Nanobody designs against a Bacteroidota acyl carrier protein

Target, acyl carrier protein: MSEIAEKVKAIIIDKLGVEASEVTPEASFTNDLGADSLDTVELIMEFEKEFNVSIPDDQAENIGTVGQAISYLEEHAK

Starting nanobody and first baseline, numbered sequentially rather than by an antibody scheme: QVQLVESGGGLVQPGGSLRLSCAASGFTLSDYNLYWVRQAPGKGPEWLSHMFAKNGRTKYTDSVKGRFTISRDNAKNTLYLQMNSLKPDDTAVYYCVAAEVDIYGELYWGQGTQVTVSS

In silico complex, binder last:
């Protein structure tokens, strides 16, 4: 539970301009939350900065939903 | 073919106002995330404002918040930037950008319009 999940949600709301109710684990960044390619890069950079992690491009390609982002960060942040 | 054409730039005194237009052809603006970006001489690009396709929400960078307003007229397929309380530091070439809502989507740039704020 997650302090990580709360921070991820806050970043997404701030960067994508969406309502908190739209940010569910199943939500797709592009299809559900309206992210473009610039938004995606910015989100990855904010996650790296906030959680002091590296997210290589090939791993970033596998992060298409909010839940996938949270899972990655829970596994690799610390 | 997709085109964005900016207009409305010019010379204006400090404290003045300008409205920039960005007319789109070849696509429907409301399906795209929309941005205004400026580039001053010797500086990197500054992303000023963002209008989201999904819900029409807008965001602004701190340097222009409260002074600039992004808006869209869907009937004219045109994006606008209303610039008030202009300062010499606002001098730059202003570009509109339309971004496909896709992780690998294209960005479409206009040619830019010059804004010069000087007494």
């Amino acid at each position: 539970m997650s302090e990580i999940a709360e921070k991820v949600k806050a970043i997404i709301i701030d960067k994508l301009g969406v309502e908190a109710s739209e940010v569910t684990p199943e939500a797709s960044f592009t299809n559900d939350l309206g992210a473009d390619s610039l938004d995606t890069v910015e989100l990855i950079m904010e996650f790296e900065k906030e959680f002091n992690v590296s997210i290589p491009d090939d791993q970033a390609e596998n992060i298409g939903t909010v839940g996938q982002a949270i899972s990655y960060l829970e596994e690799h942040a610390k | 073919q997709v085109q964005l054409v900016e207009s409305g730039g010019g010379l204006v005194q400090p404290g003045g106002s300008l409205r920039l237009s960005c007319a789109a052809s070849g696509f429907t603006l409301s399906d795209y995330n929309l941005y205004w970006v400026r580039q001053a001489p010797g500086k990197g690009p500054e992303w000023l404002s963002h209008m989201f396709a999904k819900n029409g929400r807008t965001k602004y960078t701190d340097s222009v918040k409260g002074r600039f307003t992004i808006s869209r007229d869907n009937a004219k397929n045109t994006l606008y930037l209303q610039m008030n309380s202009l300062k010499p530091d606002d001098t730059a070439v202003y570009y509109c950008v339309a971004a496909e809502v896709d992780i690998y989507g294209e960005l479409y740039w206009g040619q830019g319009t010059q804004v010069t704020v000087s007494s």

All structures and binding effects here were computed, not measured, and may be mistaken.

Design 1. Note re D102Y: it weakened predicted affinity for the target. In the baseline, Asp102 in the binder's CDR3 formed a backbone-to-backbone hydrogen bond with target Ser37. The variant could not be placed reliably on the target. Tyrosine can make the same backbone bond, so its bulky ring may have been the difficulty. The baseline was kept.

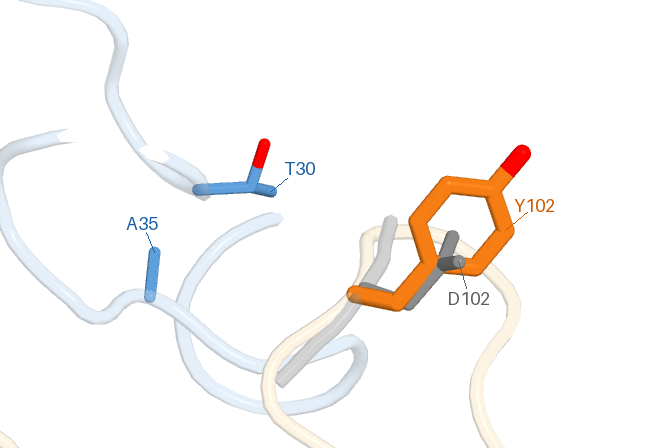
D102Y near target Thr30 and Ala35, with the old side chain in gray, the new one in orange and target residues in blue. Throughout, dashed lines are the polar contacts of just the one model drawn; the text follows the consensus of the predictions, so the two can differ.

Design 2. What was modeled in this case was F52I, and it appeared to impair binding. Phe52 in the binder's CDR2 had rested against target Leu16 and Gly17, and with isoleucine the binding geometry became uncertain. Both side chains are hydrophobic, which suggests that the reach or flat face of the ring mattered. Phe52 stayed.

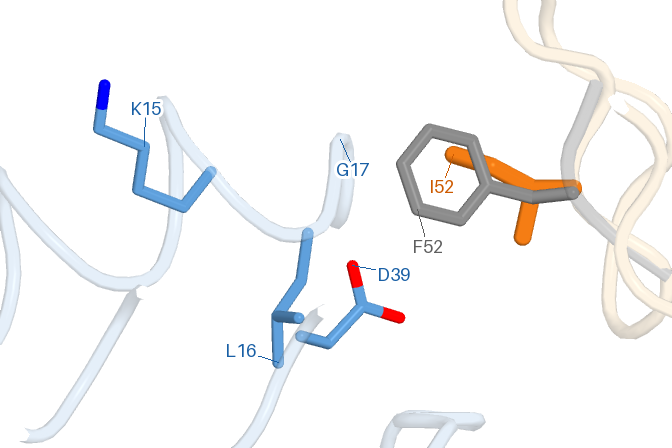
F52I beside target Lys15, Leu16, Gly17 and Asp39.

Design 3. Predicted affinity for the F52P/G105F variant went down sharply. The binder lost its ring against target Leu16 and Gly17, and also Gly105 in CDR3, whose backbone had hydrogen-bonded to target Ser37. No dependable complex emerged. Proline restricts the backbone and phenylalanine needs far more room than glycine, so either could have distorted its loop. Neither edit was kept.

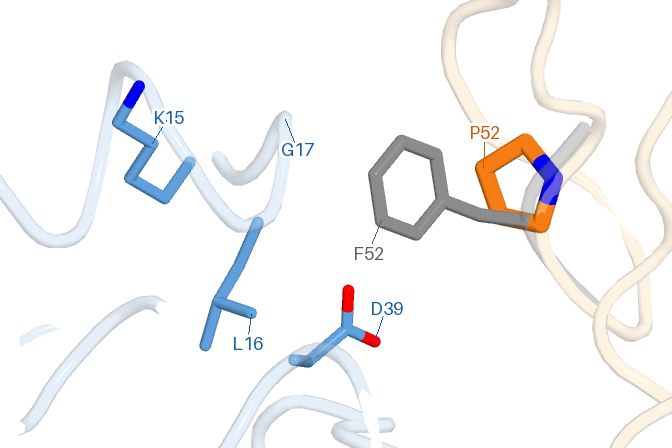
F52P laid onto the earlier design's pose, with target Lys15, Leu16, Gly17 and Asp39.

Design 4. Note re N55S/D102Q: the pair weakened predicted affinity. Binder Asn55 in CDR2 had hydrogen-bonded to the backbone of target Gly17, and binder Asp102 to that of Ser37. The variant's placement was unresolved. Serine may have been too short to reach Gly17, or glutamine may have fitted CDR3 poorly. The baseline stood.

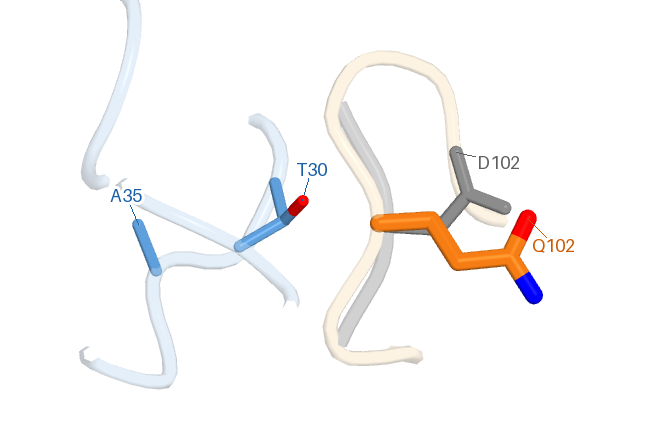
D102Q near target Thr30 and Ala35.

Design 5. The model here was of I103H/G105A, and binding appeared greatly impaired. In the binder's CDR3, Ile103 had leaned on target Thr40 while Gly105 bonded to target Ser37. The variant gave no trustworthy arrangement. Both designs that replaced Gly105 fared very badly, hinting that the loop needed glycine's flexibility, although each carried a second edit. Both edits were dropped.

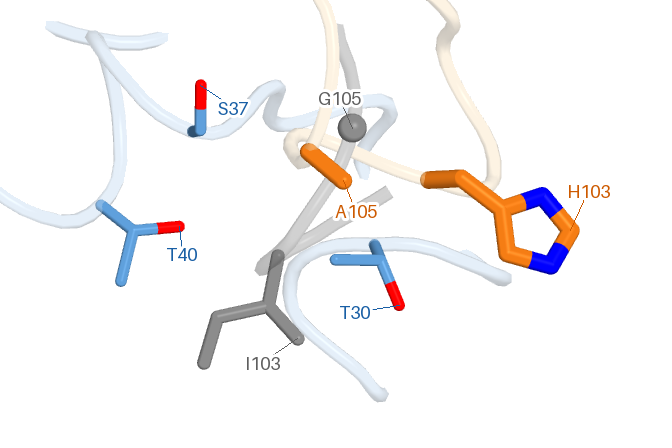
I103H/G105A laid onto the earlier design's pose, with target Thr30, Ser37 and Thr40.

Design 6. Predicted affinity for the Y35W/R57L variant went down. Binder Tyr35 in CDR1 had hydrogen-bonded to target Asp36 and lain against Asp36 and Leu38. Binder Arg57 in CDR2 had bonded to the backbone of target Gly17 and formed a salt bridge with Glu19. The variant's position was uncertain. Tryptophan lacks the hydroxyl and leucine the charge, so either loss could have contributed. The baseline was unchanged.

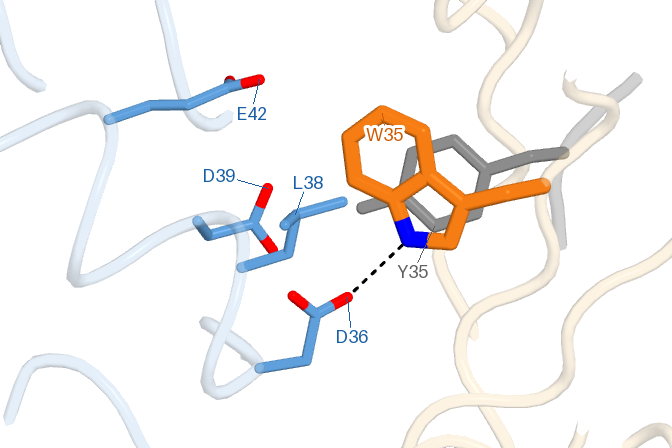
Y35W among target Asp36, Leu38, Asp39 and Glu42.

Design 7. Note re F52I/V101L: it weakened predicted affinity. Besides removing the binder's Phe52 ring, it enlarged Val101 in CDR3, which had sat against target Gly34. Again no reliable complex was found. F52I had already been unfavorable alone, so this showed only that leucine at 101 did not rescue it. Neither edit was retained.

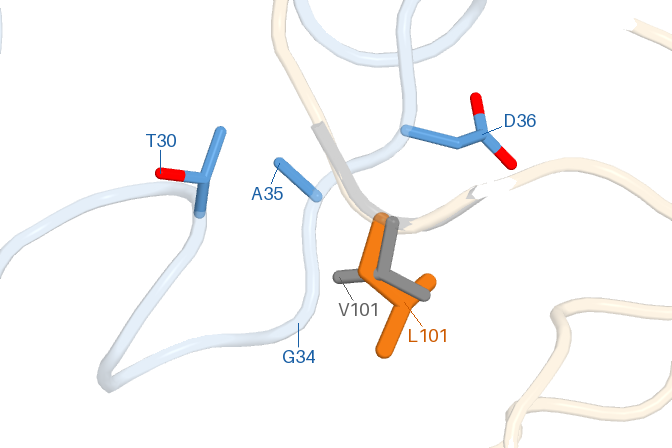
V101L near target Thr30, Gly34, Ala35 and Asp36.

Design 8. What was modeled was I103R/L107F, both in CDR3, and it appeared to enhance binding. Binder Arg103 kept isoleucine's contact with target Thr40 and added hydrogen bonds to the backbone of target Ala60 and Ile63. Binder Phe107 lay against target Leu38, as leucine had. Arginine's long stem can cover a nearby surface while its tip donates bonds farther away, a plausible source of the gain, though the edits were not separated. This became the baseline.

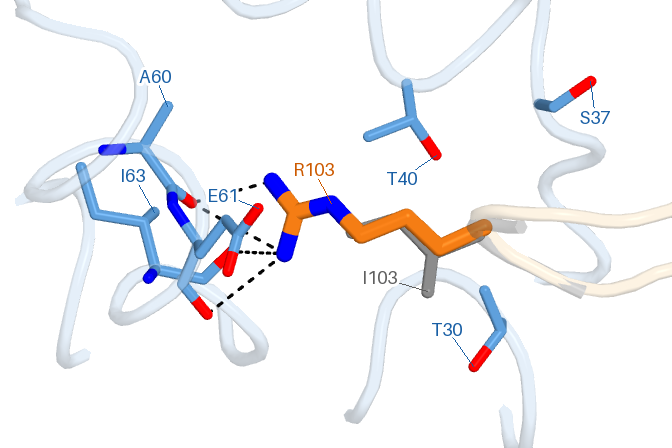
I103R with target Thr30, Ser37, Thr40, Ala60, Glu61 and Ile63.

Design 9. Predicted affinity for the N33V/E100Q variant fell steeply. Binder Asn33 in CDR1 had hydrogen-bonded to target Asp36, Asp39 and the backbone of Gly34, whereas Glu100 in CDR3 only grazed target Asp36 and Ser37. The variant could not be positioned with confidence. Valine's side chain makes no hydrogen bonds, so N33V was the likelier cause. The baseline remained design 8.

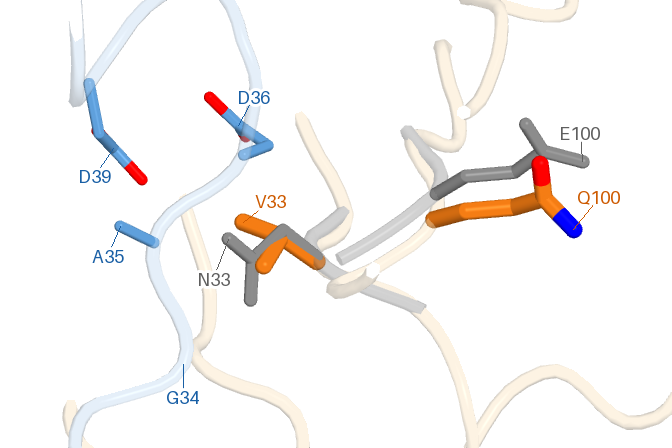
N33V/E100Q laid onto the earlier design's pose, with target Gly34, Ala35, Asp36 and Asp39.

Design 10. Note re F52I/K54H: it greatly weakened predicted affinity. In this baseline, binder Phe52 touched target Lys15, Leu16 and Gly17. Its CDR2 neighbor Lys54 formed a salt bridge with target Glu22, bonded to the backbone of Asp32 and lay along Leu33. No convincing complex was obtained. Histidine is shorter and mostly uncharged, so losing the salt bridge may have compounded the loss of the ring. Both edits were discarded.

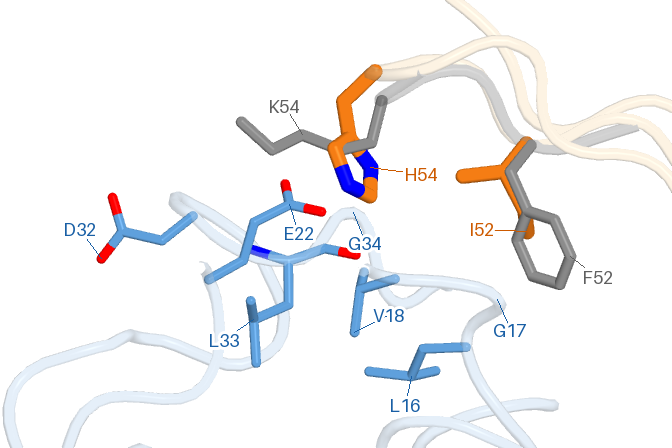
F52I/K54H laid onto the earlier design's pose, with target Leu16, Gly17, Glu22, Asp32 and Leu33.

Design 11. The edits modeled were D102S/E106K, both in CDR3, and they appeared to enhance binding. Binder Asp102 had by now made backbone bonds with target Ala35 and Ser37, and serine kept only the latter. Position 106 had no lasting target contact before or after. Elsewhere, binder Lys59 gained a hydrogen bond to the backbone of target Lys15. These contacts did not clearly explain the gain, but a more positive loop may have suited this acidic target. Both edits entered the baseline.

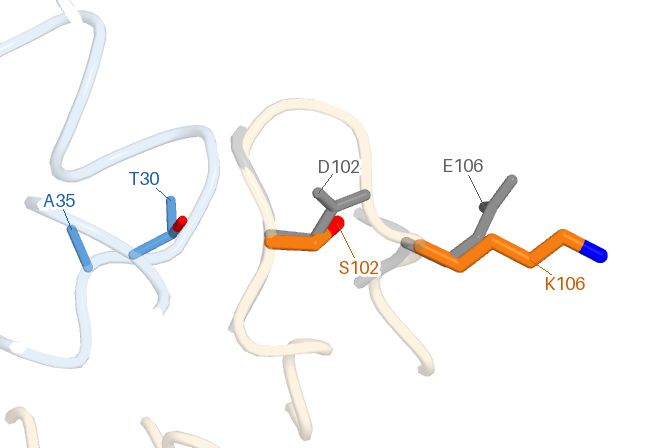
D102S/E106K with target Thr30 and Ala35.

Design 12. Predicted affinity for the R57M/F107Y variant went up. Binder Met57 still touched target Gly17 but gave up arginine's hydrogen bond to it; the Glu19 salt bridge was already absent from this baseline. Where binder Phe107 had simply rested on target Leu38, tyrosine hydrogen-bonded to Asp36 and the Leu38 backbone and lay against Ser37. The backbone of binder Arg103 also gained a bond to target Ser37. The new hydroxyl probably suited this polar site, though F107Y was not tested alone. Both edits were carried forward.

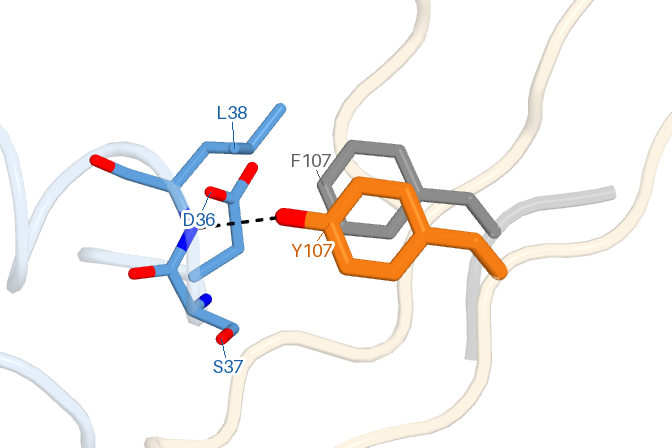
F107Y beside target Asp36, Ser37 and Leu38.

Design 13. Note re M57Y: it improved predicted affinity. Methionine in the binder's CDR2 had touched only target Gly17, while tyrosine covered Leu16 as well. Binder Phe52 gained contact with target Asp39, and binder Lys59 lost its bond to the backbone of target Asp14. A broad ring can lie flat over the backbone exposed at a glycine, and the wider contact apparently outweighed the lost bond. This became the baseline.

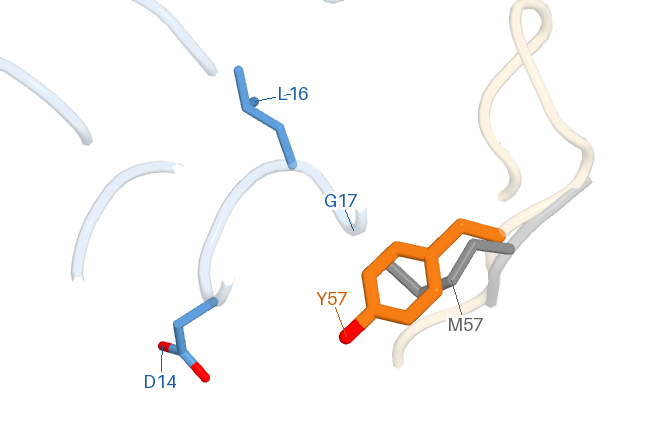
M57Y beside target Asp14, Leu16 and Gly17.

Design 14. What was modeled in this case was N33F/N55S, and it appeared to impair binding severely. Binder Asn33 had bonded to target Gly34, Asp36 and Asp39, and binder Asn55 to target Gly17. The variant's placement was unreliable. As in design 9, a nonpolar side chain at 33 may have left the target's aspartates without a partner, though N55S could have contributed. The baseline was kept.

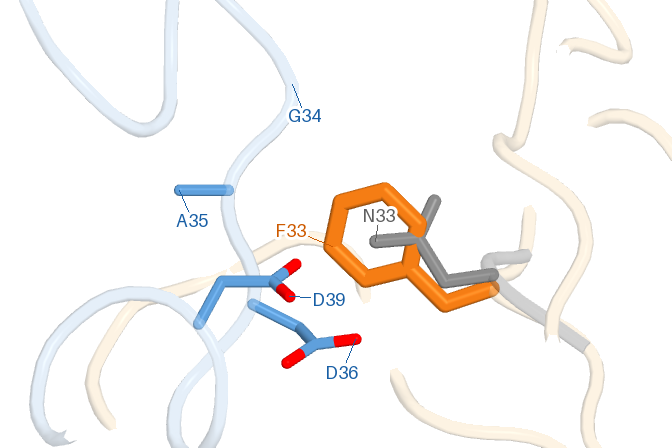
N33F laid onto the earlier design's pose, with target Gly34, Ala35, Asp36 and Asp39.

Design 15. Predicted affinity for the V101W/S102N variant dropped a long way. Binder Trp101 extended valine's contact with target Gly34 to Asp36, and binder Asn102 kept the backbone bond with target Ser37. However, binder Arg103 lost its bond to Ser37 and its contact with target Thr40. The larger side chains may have displaced CDR3, and ending the like-charge approach of binder Lys59 to target Lys15 did not compensate. Neither edit was adopted.

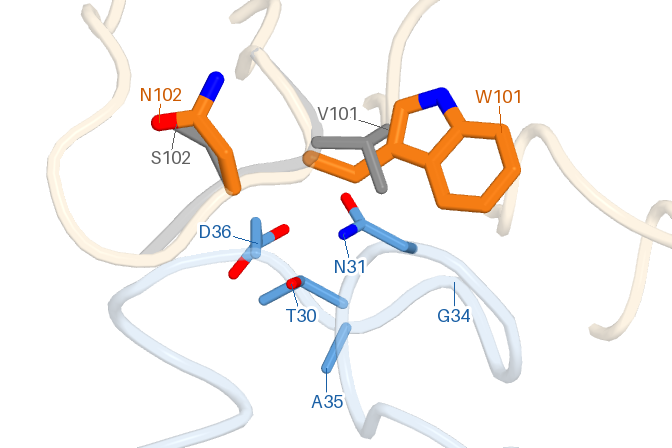
V101W/S102N near target Thr30, Asn31, Gly34, Ala35 and Asp36.

Design 16. Note re K54R/N55Q: the pair weakened predicted affinity. Binder Arg54 kept the salt bridge with target Glu22 and the contact with Leu33, but lost lysine's bond to the Asp32 backbone and its contacts with Val18, Asp32 and Gly34. Binder Gln55 no longer held target Gly17. Binder Tyr35 regained contact with target Leu38, but this was not enough. Both edits preserved the chemistry, so the added length probably spoiled the fit of CDR2. The baseline stood.

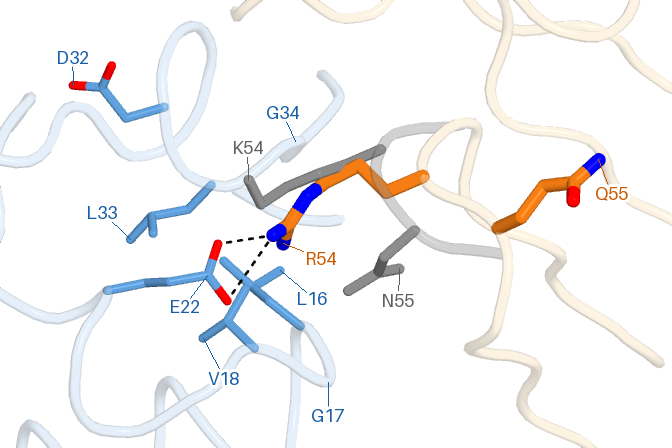
K54R/N55Q with target Leu16, Gly17, Val18, Glu22, Asp32, Leu33 and Gly34.

The best overall was design 13, which carried R57Y/D102S/I103R/E106K/L107Y. It was predicted to bind far better than the starting nanobody, with a confidently modeled interface.

Final sequence: QVQLVESGGGLVQPGGSLRLSCAASGFTLSDYNLYWVRQAPGKGPEWLSHMFAKNGYTKYTDSVKGRFTISRDNAKNTLYLQMNSLKPDDTAVYYCVAAEVSRYGKYYWGQGTQVTVSS

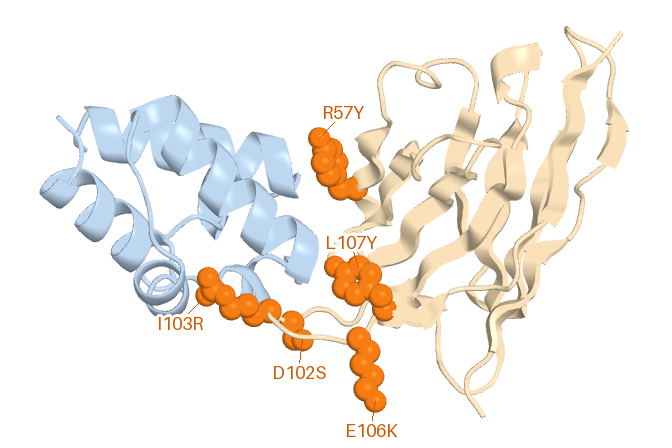
The whole final complex, with the target in pale blue, the binder in pale orange and side chains that differ from the start as orange spheres.

The predictions favored hydrogen-bond donors around the target's stretch from Gly34 to Asp39. Binder Asn33, Tyr35 and Tyr107 all bonded to target Asp36, while Tyr107 and framework Trp47 covered target Leu38. The backbone of binder Ser102 and Arg103 held target Ser37, and the long Arg103 side chain reached the backbone of target Ala60 and Ile63.

At target Leu16 and Gly17, the predictions favored aromatic rings at binder positions 52 and 57, the only preferences tested by single edits in CDR2. They also favored asparagine at 55 for the Gly17 backbone and lysine at 54 for target Glu22 and Asp32. Less negative charge in CDR3 appeared helpful.

The changes to avoid, as modeled, were removing the ring at binder position 52 and placing a bulky residue at 102. Nonpolar residues at 33, tryptophan at 35, larger side chains at 101 or 105, and replacements at 54 or 55 were also disfavored, although these were seen only alongside other edits.